The surface this binder covers on its target, the molybdopterin-guanine dinucleotide biosynthesis protein MobB from Virgibacillus, has two exposed β-strand stretches with a greasy helical patch between them. The binder is a 74-residue minibinder. Structures and effects on binding alike are computed: they come from a structure prediction model, not from a laboratory test.

The target sequence is: MNYQKSVLPICQIIGYKNAGKTTLMEQLIGYFTSRQWKVGAIKHHGHGGEPDYQPGTDSQRHYEAGATISGVQGESQLQLTLRDDGSLENVLDFYRLLDLDMLFMEGYKKEDYPKIVILKDEKDVELLNLSNVIAVGLWNNEMRAFTKYPTFSMHKIEQSLSQLATVITTHLDFKC

The starting binder sequence is: SRKILRIRVIEIVGSGSSSSASARREAARIALATAEAADPDTDVVIELYVRREDSDSPDDDILIATLRLRRPRR

Structure prediction before any mutation:
């Protein structure tokens, strides 16, 4: 079997701090998951979740594969630990092994995946020079004049979700 | 509200770290199998964290990815 990257449709969400990236991602994820799509997200969280389960009391299942996987499973949690270099490529390889329909990625401006750009104000217009922009979220509708890409209002994302979903799926190759 | 099964995958990163595609593949298989076995009324969230090899605390873990699986009816 040849190892190769499986196709995983990825859409990036780009914007500067406080541009509304998290809000847009949550709305898009909700839209697709309500239609039974398997949707992943890559986002940065400065504080990780704390364990709240009682490991080891439910079972002592130890997972070993390769050199370094270990695991602890409880009734409401499973924790797997492995060694890796933590690069974006390896994170994406992990998600490519999951049975996803699509993945939203916050940031990584140098990547070339289809992307939605959020403009908070005029200082943000340089983001329109990124590759593969497919839609632009605007807090100020007057900024529509700065772009030829499809636009939507960040004030009323819910009213644009169906149109935005169509733009996304049109630019991502969904063959099945 | 629905119950949540949380699957946390923690990748430990060191200064001379090596990458293991087989470990990632096996971690993904275990995570998917666990999600598949969950009660149909349970939502599953898979979270991917990075931990530095010299970290003393899980509070330093950085959440870098999530996947929420809405379980279909069975």
């Amino acid at each position: 079997m040849n190892y190769q990257k499986s196709v995983l449709p990825i859409c990036q969400i780009i914007g500067y701090k406080n541009a509304g990236k998290t809000t847009l991602m949550e709305q898009l994820i909700g839209y697709f998951t309500s239609r039974q799509w398997k949707v992943g997200a890559i986002k940065h969280h400065g504080h990780g979740g704390e364990p709240d389960y009682q490991p080891g009391t439910d079972s002592q299942r130890h997972y070993e594969a390769g050199a370094t996987i270990s695991g602890v499973q409880g009734e409401s949690q499973l924790q797997l630990t492995l060694r890796d270099d933590g690069s974006l490529e390896n994170v994406l390889d992990f998600y490519r092994l999951l049975d996803l329909d699509m993945l939203f990625m916050e940031g990584y401006k140098k990547e070339d995946y289809p992307k939605i750009v959020i403009l908070k104000d005029e200082k943000d217009v340089e983001l329109l020079n990124l590759s593969n922009v497919i839609a632009v979220g605007l807090w100020n509708n007057e900024m529509r004049a700065f772009t030829k890409y499809p636009t939507f209002s960040m004030h009323k994302i819910e009213q644009s979700l169906s149109q935005l979903a169509t733009v996304i799926t049109t630019h991502l190759d969904f063959k099945c | 509200s629905r119950k949540i099964l949380r699957i946390r995958v923690i990748e430990i990163v060191g200064s001379g770290s090596s990458s293991s595609a087989s470990a990632r593949r096996e971690a993904a298989r275990i995570a998917l199998a666990t999600a598949e076995a969950a009660d149909p009324d349970t939502d599953v969230v898979i979270e991917l964290y990075v931990r530095r090899e010299d970290s003393d605390s899980p509070d330093d873990d950085i959440l870098i990815a999530t996947l929420r699986l809405r379980r279909p009816r069975r």

The binder's first strand, residues 5 to 13, runs along target residues S76 to D85, pairing backbone to backbone. Its third strand, around residues 63 to 67, lies near target G40, A41 and Y95. Its helix and second strand cover the greasy patch, which includes target F94 and L97, while binder R24 and R25 sit at its rim. Each candidate below changes the parent sequence, meaning the best design so far, and replaces it only if the prediction improves.

The opening candidate is A23V. A23 sits on the binder's helix, where its small side chain packs against target I69 and L82. The modelled interface deteriorates with valine, and the parent sequence stays. The model no longer settles on a reliable arrangement, so there are no new contacts to read. Valine's extra bulk probably has too little room here.

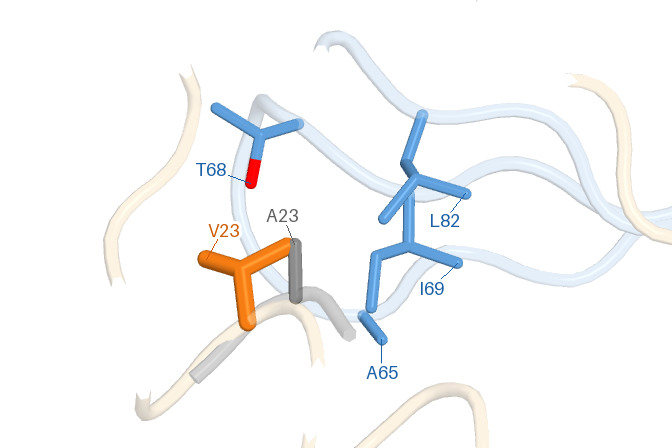
Close-up of A23V, with the old side chain gray, the new one orange and the target's residues, including I69 and L82, blue. Only one of the repeated predictions is pictured each time, with dashes for its possible hydrogen bonds; the text follows the consensus of the predictions, so the two can differ.

Next comes Y49F, on the binder's second strand. Y49 has no lasting contact with the target, and the replacement removes only its hydroxyl group. Predicted affinity is essentially unchanged, so the parent sequence is kept. F49 finds no steady partner either. Nearby, binder I62 takes up packing on target H45 as binder L63 gives it up. A side chain that leaves the target alone plausibly has little to lose.

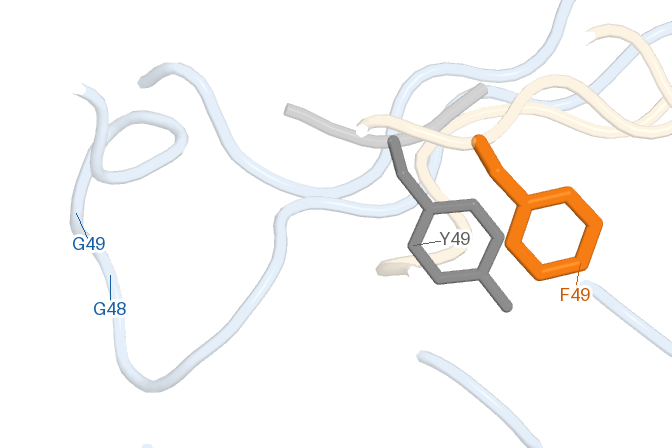
Close-up of Y49F, with target residues G48 and G49 drawn.

L69Y falls near the end of the binder's third strand, where L69 makes no steady contact with the target. This replacement is expected to enhance affinity, and it becomes part of the parent sequence. Y69 now packs on target K38, and its neighbour R68 forms backbone hydrogen bonds with target V39. Two contacts disappear: R24 against D84 and L63 against H45. The likely gain is that a large aromatic ring can cover the long lysine side chain.

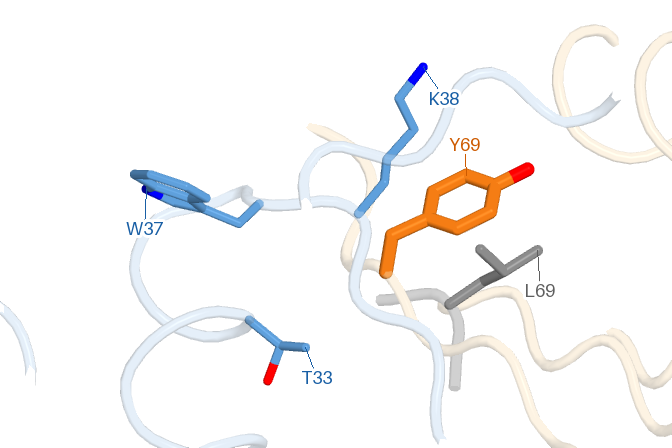
Close-up of L69Y, with target residues T33, W37 and K38 drawn.

In the candidate I62D, a greasy residue on the third strand becomes an acid. I62 only grazes target H45 in the parent sequence. Affinity is expected to fall, and the replacement is dropped. D62 does gain a hydrogen bond to target H47, and binder L32 now packs on target L98, but the whole binder shifts. The new contacts alone do not explain the loss; the shift may cost more than they return.

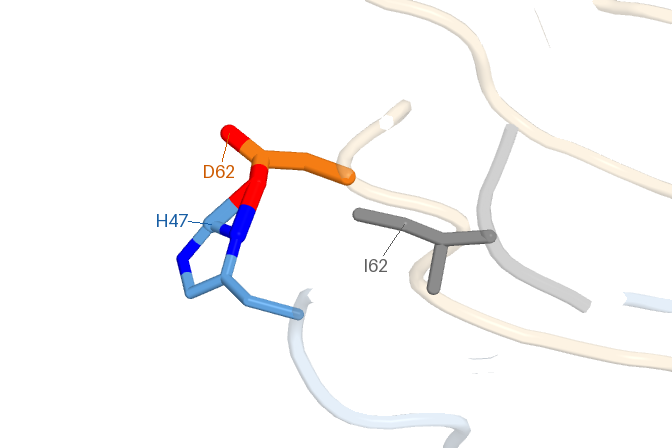
Close-up of I62D, with the old binder laid onto the new pose and target residue H47 drawn.

A65L enlarges a small residue in the middle of the third strand. A65 packs on target I42 and Y95. The modelled interface deteriorates badly, and the alanine stays. No dependable pose remains from which to read L65's contacts. Leucine is greasy enough for these neighbours, so its size is the more likely problem.

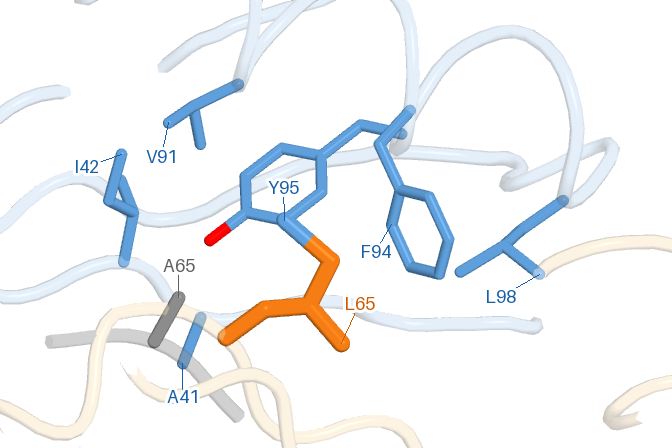
Close-up of A65L, with target residues including I42 and Y95 drawn.

L5R puts a positive charge near the start of the first strand, where L5 packs on target S76 and Q77. A large drop in affinity is predicted, and the parent sequence is unchanged. The position of R5 cannot be trusted. Arginine probably cannot replace leucine's compact, greasy packing, though the polar neighbours leave the size of the effect only partly explained.

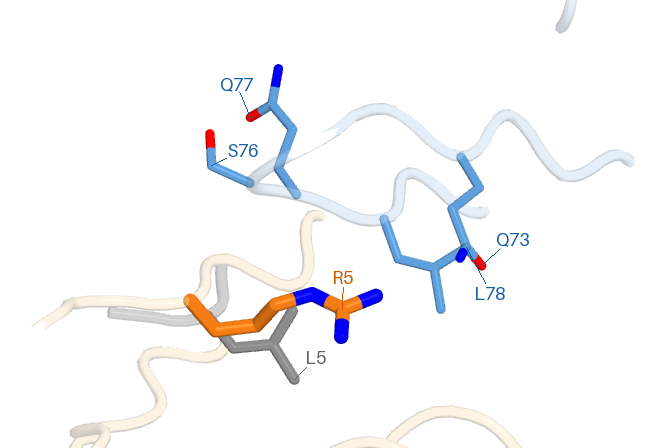
Close-up of L5R, with target residues including S76 and Q77 drawn.

Three replacements arrive together in the next candidate: V13I, S17A and D61S. V13, at the end of the first strand, packs on target D85. S17 and D61 lie in binder loops and have no steady target contact. Together they are expected to reduce affinity strongly, so none is kept. The model gives no confident view of the new side chains. These are mild changes at lightly used positions; the contacts do not explain the result, nor do they show which replacement matters.

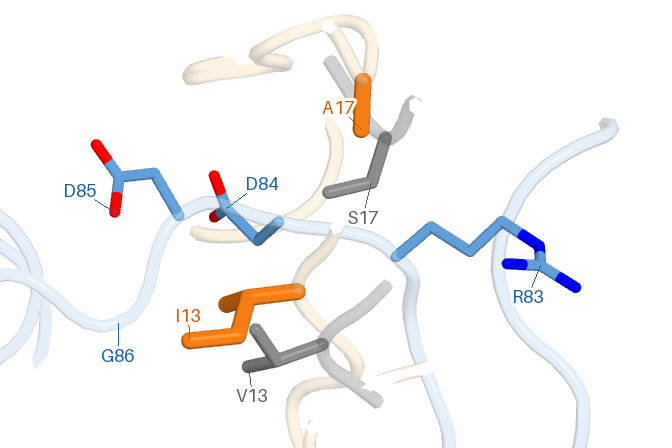
Close-up of V13I and S17A, with target residues R83, D84, D85 and G86 drawn.

R24I removes a charge from the helix. R24 forms a salt bridge with target D84 and a hydrogen bond to target N90, and it packs on N90 and F94. The modelled interface deteriorates sharply, and R24 is retained. I24 has no reliable placement. Isoleucine can offer greasy contact but neither the charge nor the hydrogen bond, which probably accounts for much of the loss.

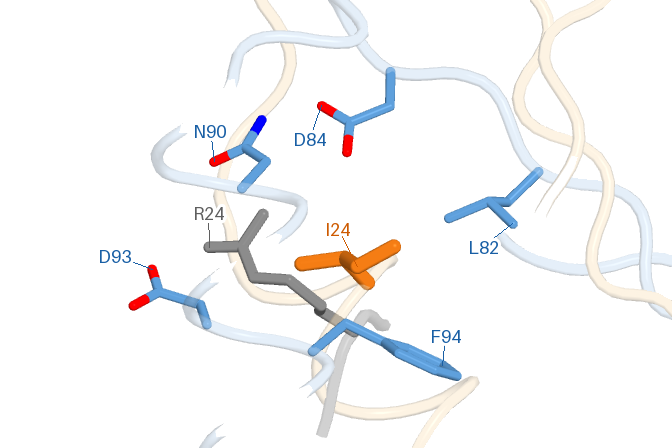
Close-up of R24I, with target residues including D84, N90 and F94 drawn.

Another triple candidate joins I4W, E26V and L67Y. I4, on the first strand, just reaches target S76. E26, on the helix, packs on target I69. L67, on the third strand, packs on target V39, G40, Y95, L98 and L100, and its backbone hydrogen-bonds to Y95. Predicted affinity falls heavily, and all three replacements are discarded. No trustworthy contacts can be given for the new residues. Crowding by tyrosine at the well-packed position 67 is one possibility, but the three effects cannot be separated.

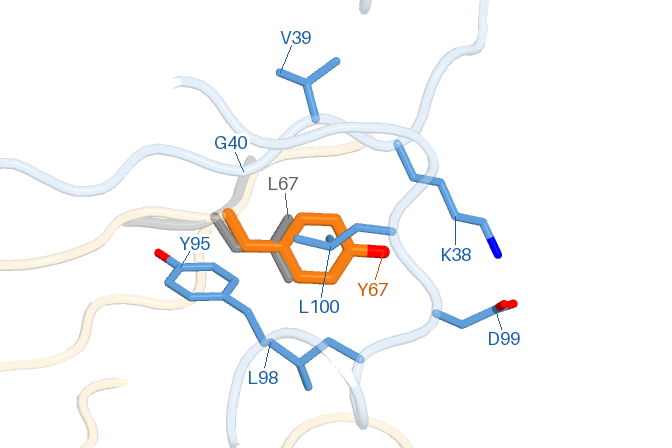
Close-up of L67Y, with target residues including V39, Y95, L98 and L100 drawn.

L32I changes only the shape of a greasy helix residue. L32 lightly touches target L97 and L98. Even so, the replacement is expected to reduce affinity greatly, and the leucine remains. The prediction offers no settled position for I32. Such light contact does not explain so large a loss; isoleucine's different branching may disturb the packing around it.

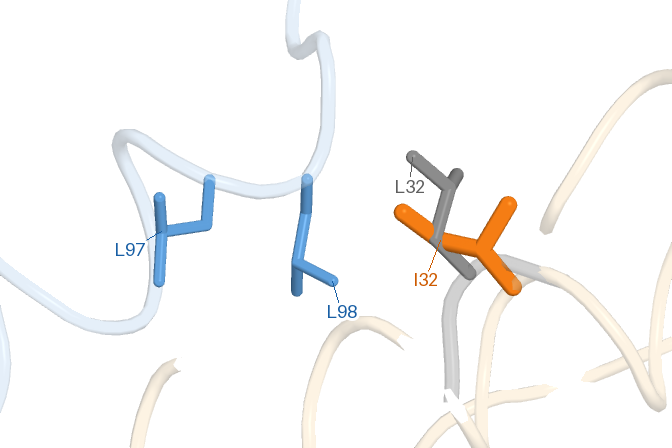
Close-up of L32I, with target residues L97 and L98 drawn.

D61P returns to a binder loop position without steady target contact. Here the modelled interface deteriorates, and the aspartate is kept. P61 makes slight contact with target Y53, and R24 gains packing on target D84, but binder S19 loses its hydrogen bond to D84. That lost bond may contribute, although the contacts give no full explanation.

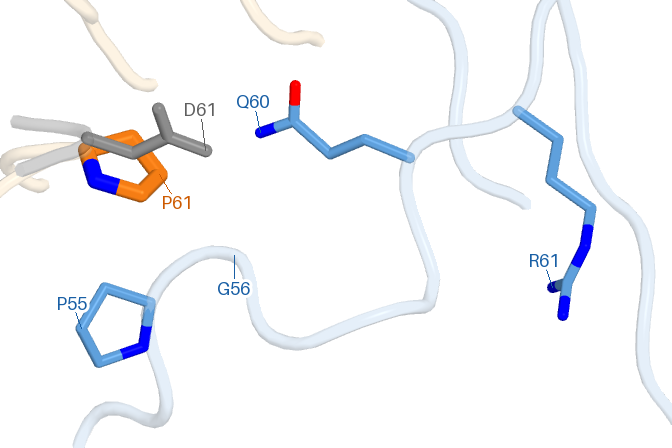
Close-up of D61P, with target residues P55, G56, Q60 and R61 drawn.

The following candidate combines I10V, I12R and D61Y. I10 packs on target Q79 and T81, while its backbone pairs with L80 and L82. I12 packs on target Y63 and T81, with backbone pairing to L82 and D84. D61 again has no steady contact. The combination is expected to weaken binding severely, and the parent sequence stands. None of the new side chains can be placed with confidence. Arginine may be a poor substitute for a greasy residue at 12, but the grouping leaves its share unknown.

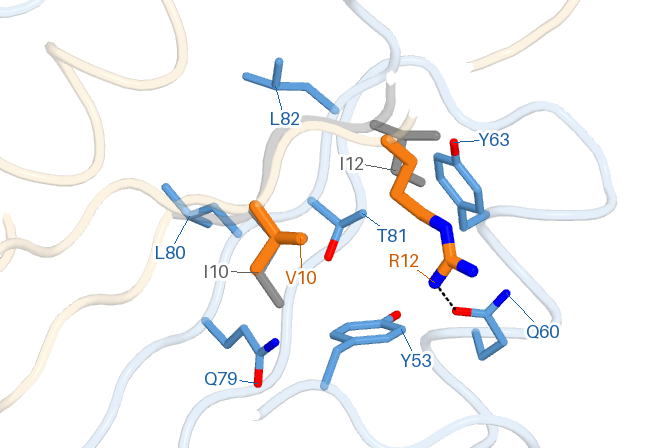
Close-up of I12R and I10V, with target residues including Y63, Q79 and T81 drawn.

I10Q, I62K and R68Q come together next. I10 has the contacts just described, I62 grazes target H45, and R68 pairs through its backbone with target V39. Affinity is again expected to drop, and the candidate is set aside. Q10 keeps the backbone pairing and adds a hydrogen bond to T81, but no longer packs on Q79. K62 finds no steady contact, and Q68 only brushes V39 and G40. Elsewhere, R51 hydrogen-bonds to target Q60 and R70 packs on target T33, while R8 loses its hydrogen bond to Q77 and Y69 its packing on K38. The losses along the third strand may outweigh the new polar contacts, but no single replacement can be blamed.

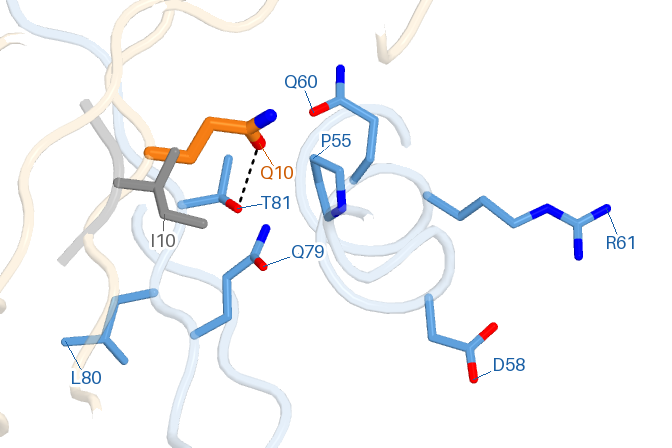
Close-up of I10Q, with target residues including Q79, L80 and T81 drawn.

E11L exchanges an acid on the first strand for a greasy residue. E11 packs on target L82 and D84, which places its negative charge close to D84's. The modelled interface improves, and L11 joins the parent sequence. L11 touches the same two residues. Binder I12 also gains packing on target L82 and R83, and S17 gains a hydrogen bond to R83. Relief from the repulsion between like charges is the likely benefit.

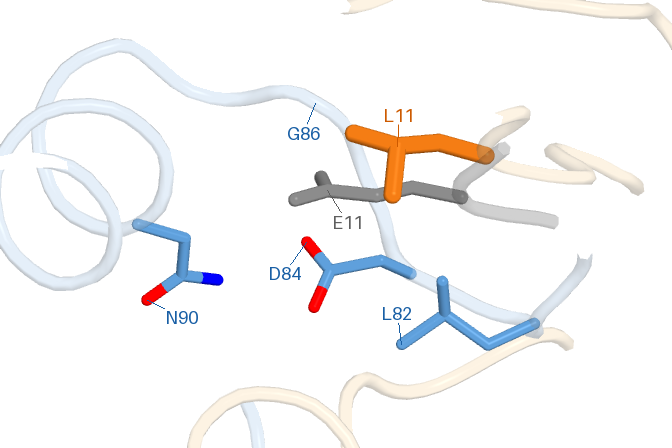
Close-up of E11L, with target residues L82, D84, G86 and N90 drawn.

S20T, L48K and L67P make up another combined candidate. S20, in a loop, skims target D84. L48, on the second strand, packs on target V91 and F94, and L67 on K38, V39, L98 and L100. The predicted effect is a large loss of affinity, and the parent sequence is retained. The new contacts cannot be read reliably. A charged lysine probably suits the greasy surroundings of L48 badly, but the result belongs to all three replacements.

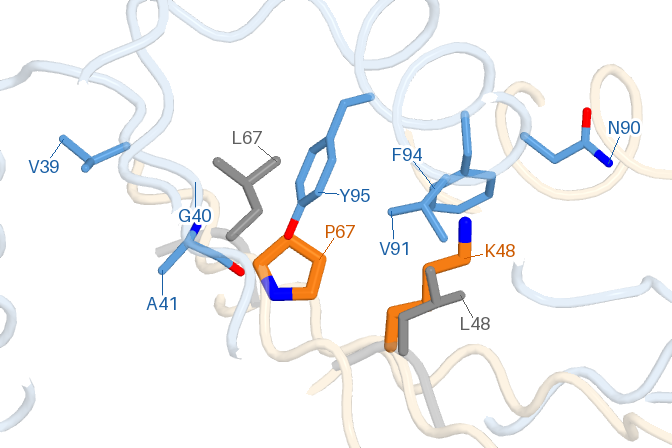
Close-up of L67P and L48K, with the variant laid onto the earlier design's pose and target residues including V39, V91 and F94 drawn.

The next candidate carries V50L, L63P and A65G. V50, on the second strand, lightly touches target G86; L63, on the third, has no steady contact; and A65 packs on target I42 and Y95. Together they are expected to enhance affinity, and all three enter the parent sequence. L50 still makes light contact with G86, P63 now brushes H45, and G65 rests lightly against A41, I42 and Y95. L48 moves its packing from target V91 to Y95. Glycine may ease a tight spot at 65, but the gain cannot be assigned to one replacement.

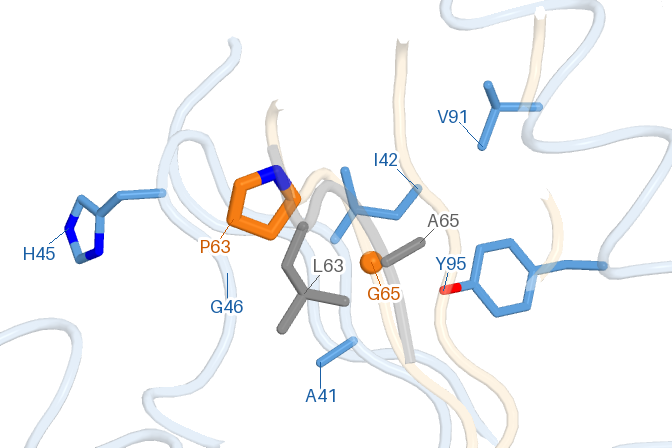
Close-up of A65G and L63P, with target residues including I42, H45 and Y95 drawn.

That completes the series, and this last parent sequence is the best design overall. It carries E11L, V50L, L63P, A65G and L69Y, and its predicted affinity is far better than that of the starting design.

The final binder sequence is: SRKILRIRVILIVGSGSSSSASARREAARIALATAEAADPDTDVVIELYLRREDSDSPDDDIPIGTLRYRRPRR

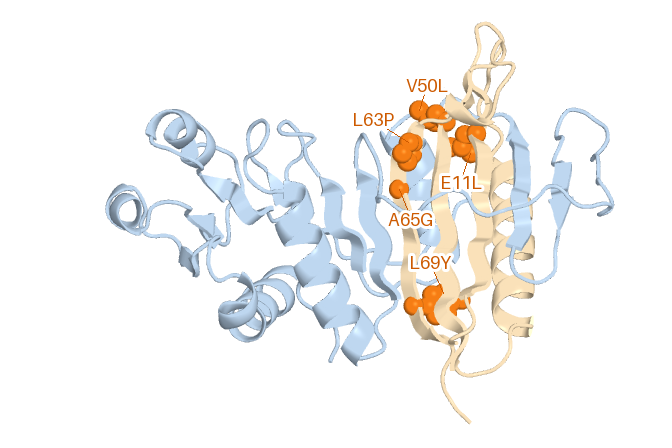
The whole final complex, with the target pale blue, the binder pale orange and the side chains that differ from the start shown as orange spheres.

The predictions favor a binder that pairs its first strand with target S76 to D84 and its third with target V39 to K43. On the first strand, a greasy residue is favored at 5, and arginine there is strongly disfavored. Leucine at 11 is preferred to an acid so close to target D84. Isoleucine at 10 and 12 is the safer choice, though its alternatives were tried only in combinations.

On the helix, position 24 needs arginine's positive charge and hydrogen bonding beside target D84 and N90. Position 23 favors alanine over valine, and position 32 favors leucine over isoleucine, for reasons the contacts leave open.

On the third strand, position 65 wants a small residue: leucine fares very badly, while glycine appears in a group that improves. Tyrosine at 69 suits target K38. Leucine at 67 fills a greasy site, and both groups that replace it lose heavily, as does the group with lysine at 48. At 62, an acid is disfavored, and lysine does no better within its group. Position 49 tolerates the loss of a hydroxyl, but lack of contact is no guarantee of freedom: proline at 61 is disfavored even though D61 does not steadily touch the target. Above all, the predictions advise against crowding the tight spots, putting charge into greasy ones, or placing an acid beside the target's own.